# A nanobody against a Bacteroidales DUF2147 protein

The starting design is a 117-residue nanobody that lies across the strands and loops of a DUF2147 domain-containing protein from a Bacteroidales bacterium, using its framework as well as all three CDRs. Every structure and binding outcome here comes from prediction, and none has been measured.

Target sequence: MNRIYLIFLLLLPYFAYAQQNKADDIVGYYYNIDPFTGDASQIYIYKTNKNKYEGKVCWVDKEEKKKFLNLVFLKDLEFNNGKNEWQNGVVKYPGKNGTYAMTMKFESETRLKVRGYWGVALLGKTVYWHKEKEKRN

Starting nanobody: QVQLAESGGGLVQPGGSLRLSCSASGGTSDLKIMGWYRQAPGKQRELVASIALNKRGVTNYADSVKGRFTISRDNVEKRVYLEMNNLKPEDTAVYYCNAQTWDDDYWGQGTQVTVSS

A model of the two together, with the target as the first chain:
């Protein structure tokens, strides 16, 4: 077996997710385990009449978190076709007011990389949401 | 810096069982979530199961494996396990361990699971 043949074989398996998304691909239900709290939630992302996207909490795994149901915590998310990602999301938490930038990019059809900035914006935080077919009960 | 090592893959007949194991080493104190993904030839990598590393250990499972696969973990040793029962040919894939911190995620090298008569 030649070394050149092995090099080519190794390069072939590095095919990354290359599918170009459409703006409405982001619409749907996403299961999230919050890395900070370890709590689970489901987020519904939907299109607004301004051709932007919002996100709201549609399910939570803890009784005390049910007060956040239907909270629209993400607004103004918009698709950037050239970068194949959604950008400029504004996150608003209860008791905080700020222009946190939030970006989202699919790593596969069901794995959504969500990156936001809190406090020290240059250090950004990342979570991964799993796209689901249906709302949880 | 986190390194993940999978074991337990192999060839099994339909209806059989396998137990996958993943050990995390290196700077593991900031790990928050661990889990298993799989990739069959020509398909995208998909979630199989994940588990939070906090006291509650909240889990998630792909619909295709619910009731057949169970994820569990050992927080002291920073290991996760995937018990796979009632295996089907469509479960054939490379199974990858994944671990997540606040800033990064990490992947193992993968272990082949083949379900064939």
């Amino acid at each position: 077996m030649n070394r050149i043949y092995l090099i080519f074989l190794l390069l072939l398996p590095y095919f990354a997710y290359a599918q170009q998304n459409k703006a409405d691909d982001i619409v749907g239900y996403y299961y999230n385990i919050d890395p900070f709290t370890g709590d689970a939630s489901q987020i519904y992302i939907y299109k607004t009449n301004k051709n932007k996207y919002e996100g709201k909490v549609c399910w939570v795994d803890k009784e005390e978190k049910k007060k956040f149901l239907n909270l629209v915590f993400l607004k103004d998310l918009e698709f950037n076709n050239g970068k194949n990602e959604w950008q400029n999301g504004v996150v608003k938490y209860p008791g905080k007011n700020g222009t946190y930038a939030m970006t989202m990019k699919f790593e596969s059809e069901t794995r959504l990389k969500v990156r936001g900035y809190w406090g020290v914006a240059l250090l950004g935080k990342t979570v991964y949401w799993h796209k689901e077919k249906e709302k949880r009960n | 810096q986190v390194q993940l090592a999978e074991s337990g893959g192999g060839l099994v007949q339909p209806g059989g069982s396998l137990r996958l194991s993943c050990s995390a080493s290196g700077g593991t104190s900031d790990l928050k979530i661990m889990g298993w993904y799989r990739q069959a030839p020509g398909k995208q990598r998909e979630l199989v199961a994940s588990i939070a590393l906090n006291k509650r250990g909240v889990t998630n499972y792909a619909d295709s494996v619910k009731g057949r696969f169970t994820i569990s973990r050992d927080n002291v040793e920073k290991r996760v396990y995937l018990e796979m029962n009632n295996l089907k040919p469509e479960d054939t894939a490379v199974y990858y361990c994944n671990a997540q911190t606040w800033d990064d995620d990490y992947w193992g090298q993968g272990t082949q699971v083949t379900v064939s008569s």

Numbering runs sequentially along each chain and follows no antibody scheme. CDR1 rests on the target's Ile33 and Pro35, and CDR2 reaches its Tyr31, Thr37 and the charged group of Asp39, Asp61 and Lys62. CDR3 runs along target residues 125 to 128 and out to Arg111, while the framework meets Glu109, Arg111, His130 and Arg136. Each candidate is made from the working design, the best so far, and compared with it.

## Where the three CDRs meet the target

The first candidate, D105Q, is predicted to weaken binding sharply. In CDR3, Asp105 forms a salt bridge with the target's Arg111 and lies against its Tyr128, though the target's Glu107 is also near. With glutamine the nanobody has no reliable placement, which suggests that attraction to the arginine outweighs repulsion from the glutamate. Asp105 stays.

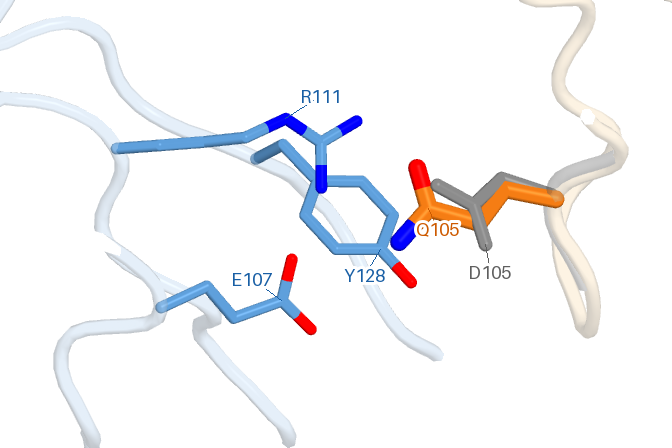
D105Q, overlaid on the earlier pose near target Glu107, Arg111 and Tyr128, with the old side chain gray, the new one orange and target residues blue. The close-ups each come from a single predicted structure, whose polar contacts are dashed; a bond that most other predictions lack is treated as absent in the text.

N54G, in CDR2, is computed to be strongly unfavorable. Asn54 hydrogen-bonds to the backbone of the target's Thr37, and the glycine variant finds no convincing position. Glycine has no side chain to make that bond and may also loosen the loop, so the working design keeps its asparagine.

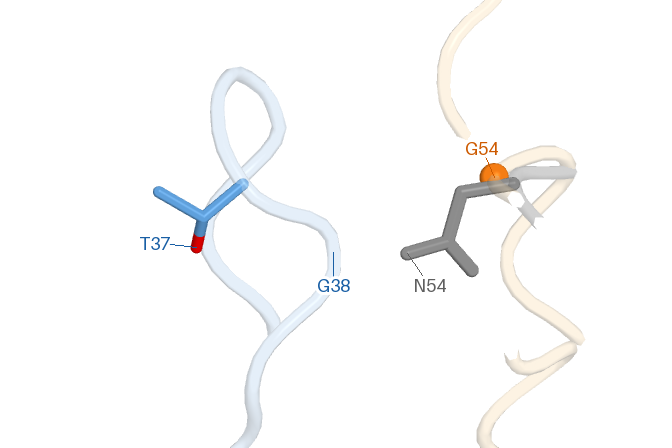
N54G, overlaid on the earlier pose beside target Thr37 and Gly38.

In CDR1, I33M is predicted to diminish binding greatly. The nanobody's Ile33 nestles against the target's own Ile33 and Pro35. Methionine is also hydrophobic, but longer, unbranched and more flexible, and the complex becomes uncertain. Shape probably matters at this patch, and the change is dropped.

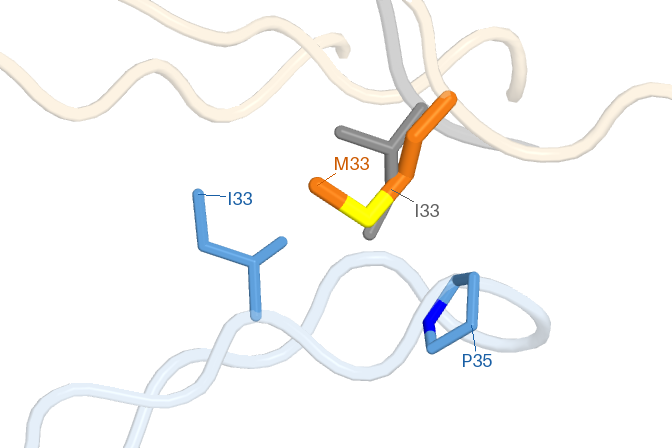
I33M with target Ile33 and Pro35.

Together, N54D and V58G are predicted to weaken binding severely, and neither is kept. Aspartate puts a charge where Asn54 bonds to the target's Thr37, close to its acidic Asp39. Glycine removes a CDR2 valine that brushes the target's Tyr31, Ile33 and nearby residues. No dependable pose results, and either change could be responsible.

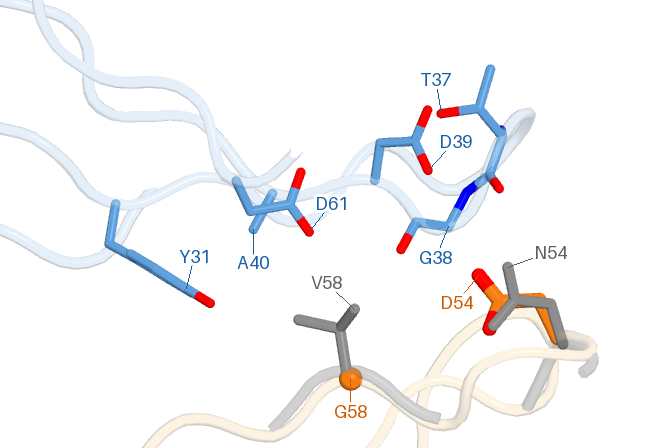
N54D and V58G, overlaid on the earlier pose among target Tyr31, Thr37, Asp39 and Asp61.

D105R is computed to be highly unfavorable and is set aside. Arginine could in principle pair with the target's Glu107, but it also faces Arg111 with a like charge, and the binding mode is left unresolved. As with glutamine, the missing carboxylate is the likely problem.

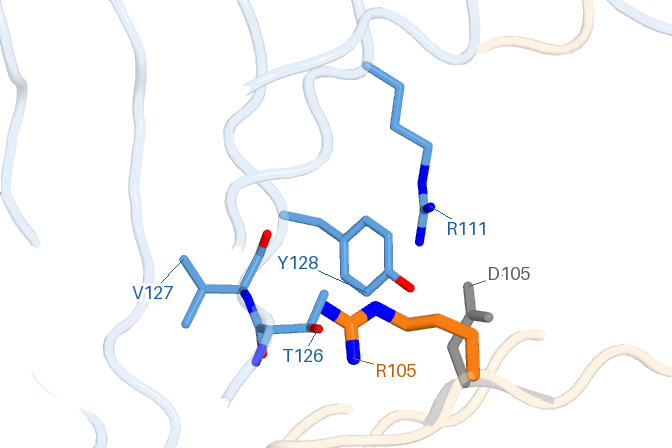
D105R, overlaid on the earlier pose near target Arg111, Thr126 and Tyr128.

Combining A52G with N98R is predicted to diminish binding steeply. Ala52 in CDR2 only grazes the target's Ile33 and Gly38, as Asn98 in CDR3 does its Arg111. The variant cannot be placed reliably and is discarded. An arginine beside Arg111 may be repelled, but the glycine's effect cannot be separated out.

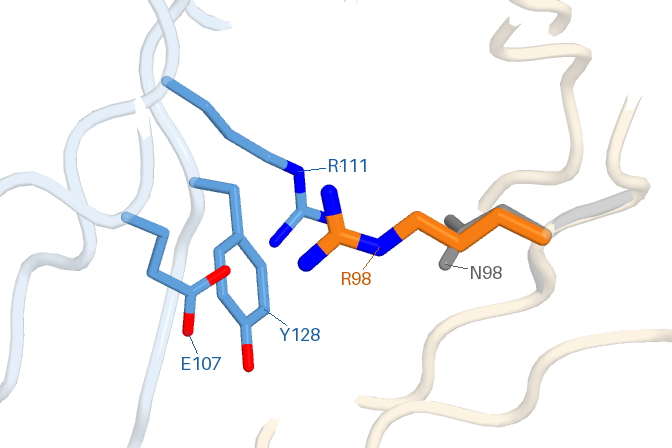
N98R, overlaid on the earlier pose near target Glu107, Arg111 and Tyr128.

With N54Y, the nanobody is predicted to bind far more weakly. A large ring replaces the small amide that bonds to the target's Thr37 backbone, and no clear pose emerges. Since removing the side chain and enlarging it both cost so much, the site seems to need a polar group at a particular reach. Asn54 remains.

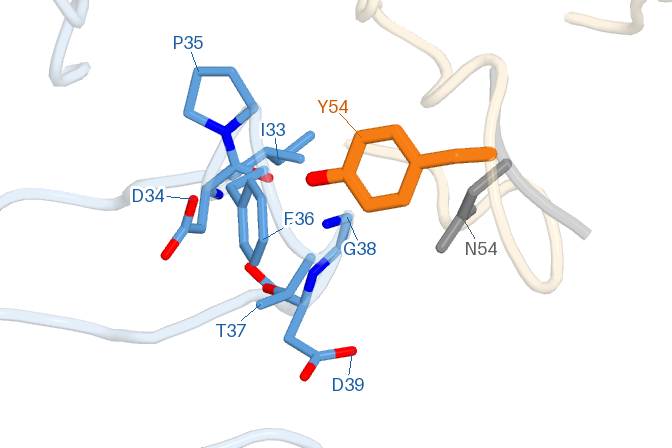
N54Y, overlaid on the earlier pose along the target stretch from Ile33 to Asp39.

The pair N54H and R56H is computed to be very unfavorable and is not adopted. Besides altering the contact with target Thr37, it removes Arg56, which forms salt bridges with the target's Asp39 and Asp61 while leaning on Lys62. Histidine is shorter than arginine and mostly neutral, so it is probably a poor substitute, though the uncertain complex cannot be traced to one change.

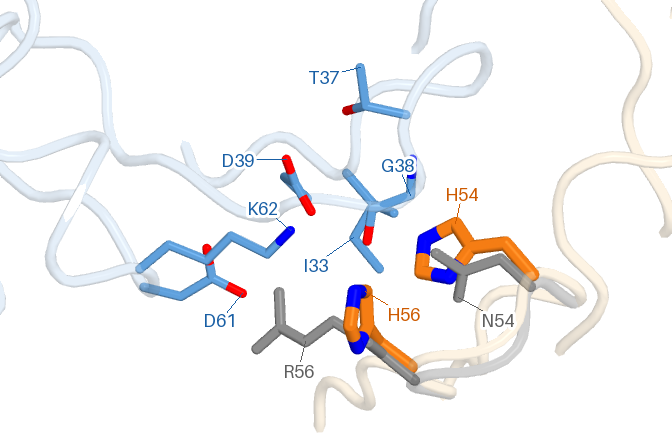
R56H and N54H, overlaid on the earlier pose near target Thr37, Asp39, Asp61 and Lys62.

## CDR3 and the contacts around it

Q100W is predicted to weaken binding greatly. Gln100 in CDR3 lies against the target's Tyr128. Tryptophan might stack on such a ring, but this variant has no trustworthy pose, perhaps because there is too little room for the indole. The glutamine stays.

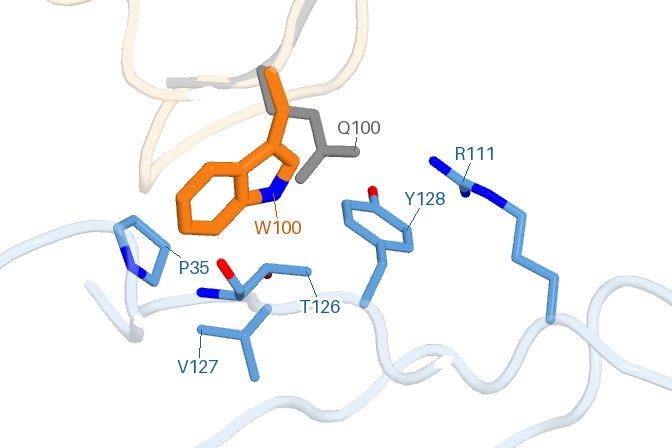
Q100W, overlaid on the earlier pose near target Pro35, Arg111 and Tyr128.

Back in CDR1, I33V is computed to be strongly unfavorable. Valine keeps isoleucine's branching and is only one carbon smaller, yet the fit against the target's Ile33 and Pro35 gives way to an ill-defined complex. Taken with methionine, this suggests that both length and branching count, and isoleucine is retained.

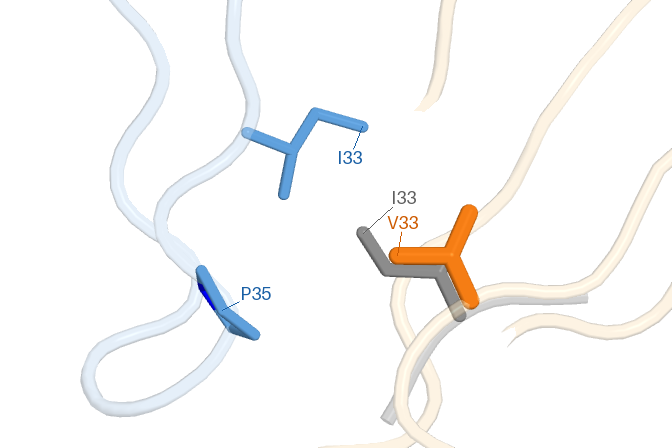
I33V with target Ile33 and Pro35.

D103V is predicted to boost binding, and it enters the working design. Asp103 in CDR3 forms a salt bridge with the target's Lys125, whereas valine makes only light contact with its Gly124 and Thr126. The contacts alone do not explain the gain. An exposed salt bridge can be worth little, and valine's preference for an extended backbone may suit a loop running beside a target strand.

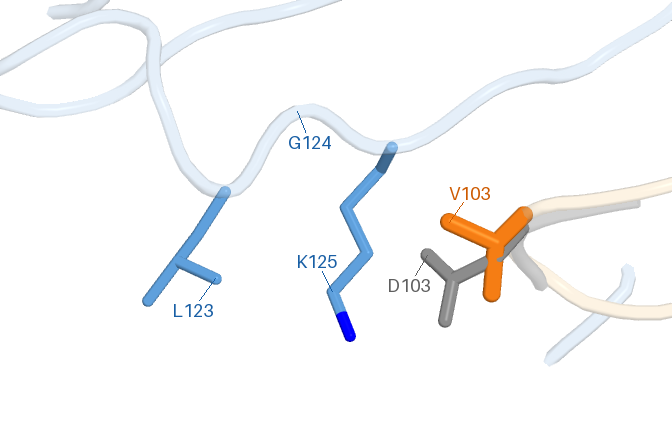
D103V with target Leu123, Gly124 and Lys125.

In CDR2, R56G is predicted to diminish binding drastically. Glycine has nothing to offer the target's Asp39 and Asp61, and the nanobody no longer settles in a clear position. This change stands alone, so it points directly to the importance of Arg56, which is kept.

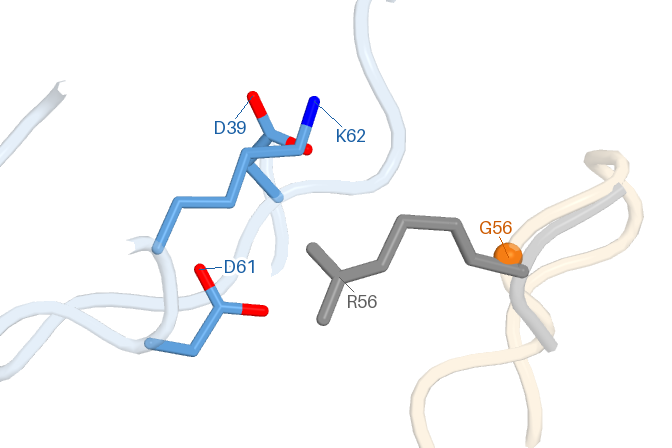
R56G, overlaid on the earlier pose near target Asp39, Asp61 and Lys62.

W102T is predicted to strengthen binding greatly and joins Val103 in the working design. Trp102 in CDR3 touches the target's Pro35, Phe36, Lys125 and Val127, and makes a main-chain hydrogen bond with its Thr126. Threonine gives up Lys125 and Val127 but keeps the rest. The indole is evidently dispensable, and a compact, branched residue may let the two backbones pair with less strain.

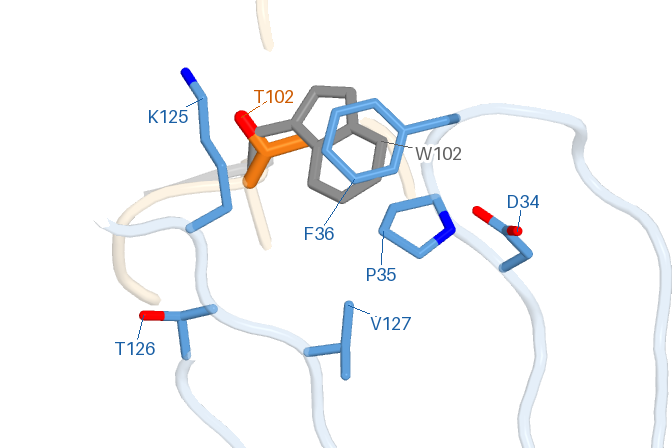
W102T with target Pro35, Phe36, Lys125, Thr126 and Val127.

## CDR2 and the Arg111 side of the interface

R56S is computed to be heavily unfavorable and is left behind. Serine can form hydrogen bonds, but it is short and uncharged, and the variant has no well-supported pose. Polarity alone apparently cannot replace the arginine's salt bridges to the target's Asp39 and Asp61.

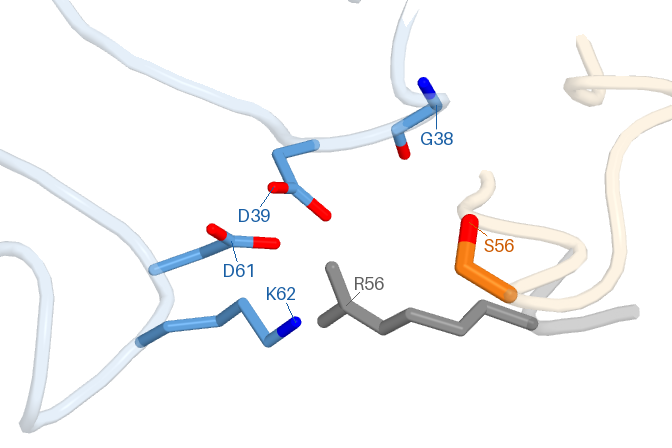
R56S, overlaid on the earlier pose near target Asp39, Asp61 and Lys62.

N98L is predicted to weaken binding sharply. Asn98 makes only a glancing contact with the target's Arg111, yet with leucine the placement becomes unreliable. So slight a contact does not account for the loss. A small polar residue may suit this charged neighborhood or help shape CDR3, and the asparagine stays.

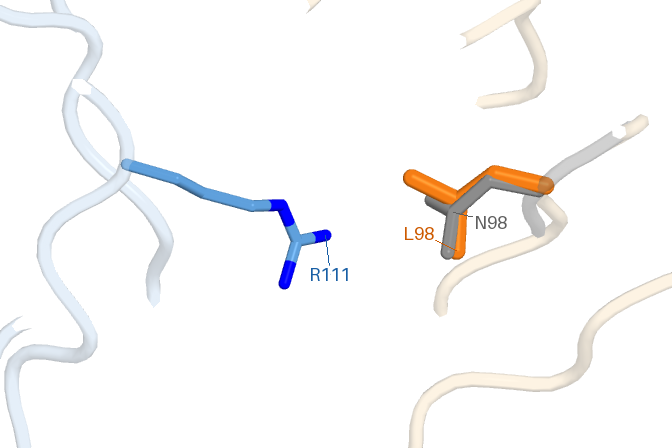
N98L, overlaid on the earlier pose beside target Arg111.

Made together, N54S and D105N are predicted to diminish binding severely, and both are dropped. Serine shortens the side chain that reaches the target's Thr37, while asparagine keeps the shape of Asp105 without the charge that pairs with target Arg111. The complex is again uncertain. This fits earlier results at both positions, without showing which change matters more.

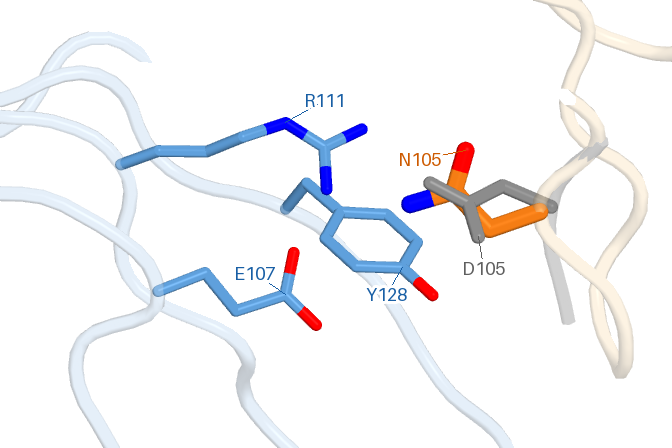
D105N, overlaid on the earlier pose near target Glu107, Arg111 and Tyr128.

S50L with D104Q is computed to be favorable, and both pass into the working design. In CDR2, Ser50 just reaches the target's Ile33, and leucine lightly touches its His130 as well. In CDR3, Gln104 skims the target's Tyr128 as the aspartate does.

The clearer differences lie elsewhere. The nanobody's Tyr37 now rests on target His130 and hydrogen-bonds to it, and Asp105 gains a hydrogen bond to target Tyr128, while the nanobody's Asn60 loses its bond to target Arg136. A small resettling of the interface may explain the gain, which cannot be assigned to either change alone.

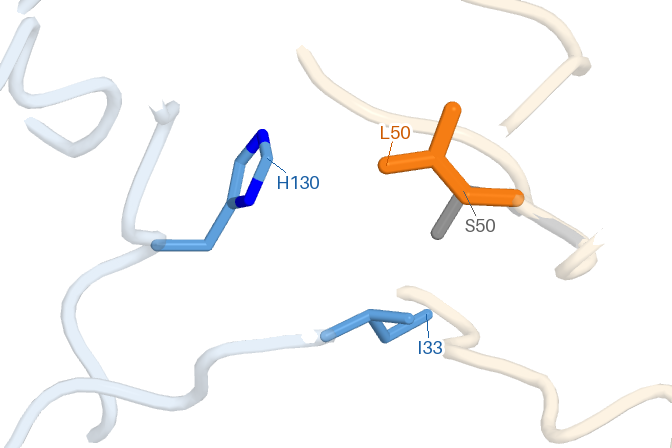
S50L with target Ile33 and His130.

Pairing K32D with R56K is predicted to weaken binding greatly, so the working design stands. In CDR1, Asp32 lies against the target's Pro35 just as the lysine does. Lys56 remains near the like charge of target Lys62 but loses the salt bridges to Asp39 and Asp61, perhaps because it lacks arginine's reach and broad guanidinium group.

Elsewhere, the nanobody's Ile33 leaves target Pro35, its Gln44 leaves target Ser108, and its Thr59 loses a backbone hydrogen bond to target Tyr31. Closer contact between Leu50 and target Ile33, and a restored bond from Asn60 to target Arg136, do not compensate. The result agrees with the other changes at position 56, though K32D may contribute.

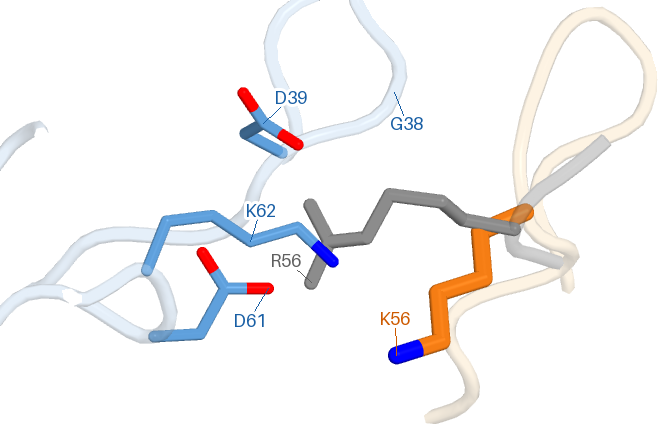
R56K with target Gly38, Asp39, Asp61 and Lys62.

## The whole interface

The best design carries S50L, W102T, D103V and D104Q. It is predicted to bind far more strongly than the start, with a confidently modelled interface.

Final nanobody: QVQLAESGGGLVQPGGSLRLSCSASGGTSDLKIMGWYRQAPGKQRELVALIALNKRGVTNYADSVKGRFTISRDNVEKRVYLEMNNLKPEDTAVYYCNAQTTVQDYWGQGTQVTVSS

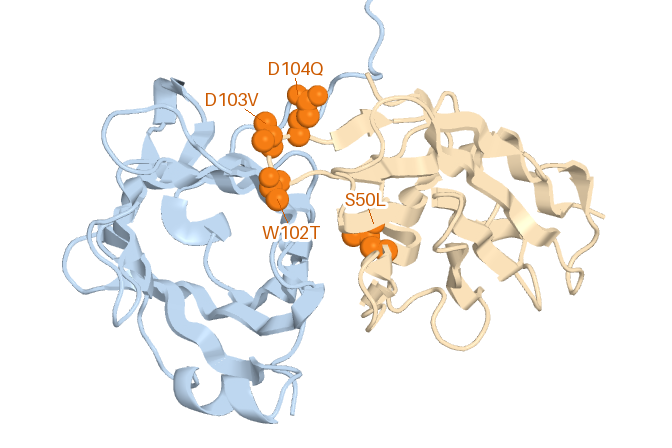
The final complex, with the target pale blue, the nanobody pale orange and side chains that differ from the start as orange spheres.

The predictions favor a nanobody that preserves a few closely matched side chains. Position 56 wants arginine for the target's Asp39 and Asp61, and position 105 wants aspartate for its Arg111 and Tyr128. Asparagine suits position 54, at the target's Thr37 backbone, and isoleucine suits position 33, against the target's Ile33 and Pro35. The framework's Tyr37, Gln44 and Leu47 add contacts around target Glu109, Arg111 and His130, although they are never varied.

Beside the target's Thr126, the predictions favor compact, branched residues: Thr102 and Val103 both hydrogen-bond to it through their backbones in the final model. Leu50 and Gln104 are favored as a pair. The changes to avoid are neutralizing or reversing the charge at 105, replacing Arg56, resizing Ile33 or Asn54, and putting leucine at 98 or tryptophan at 100.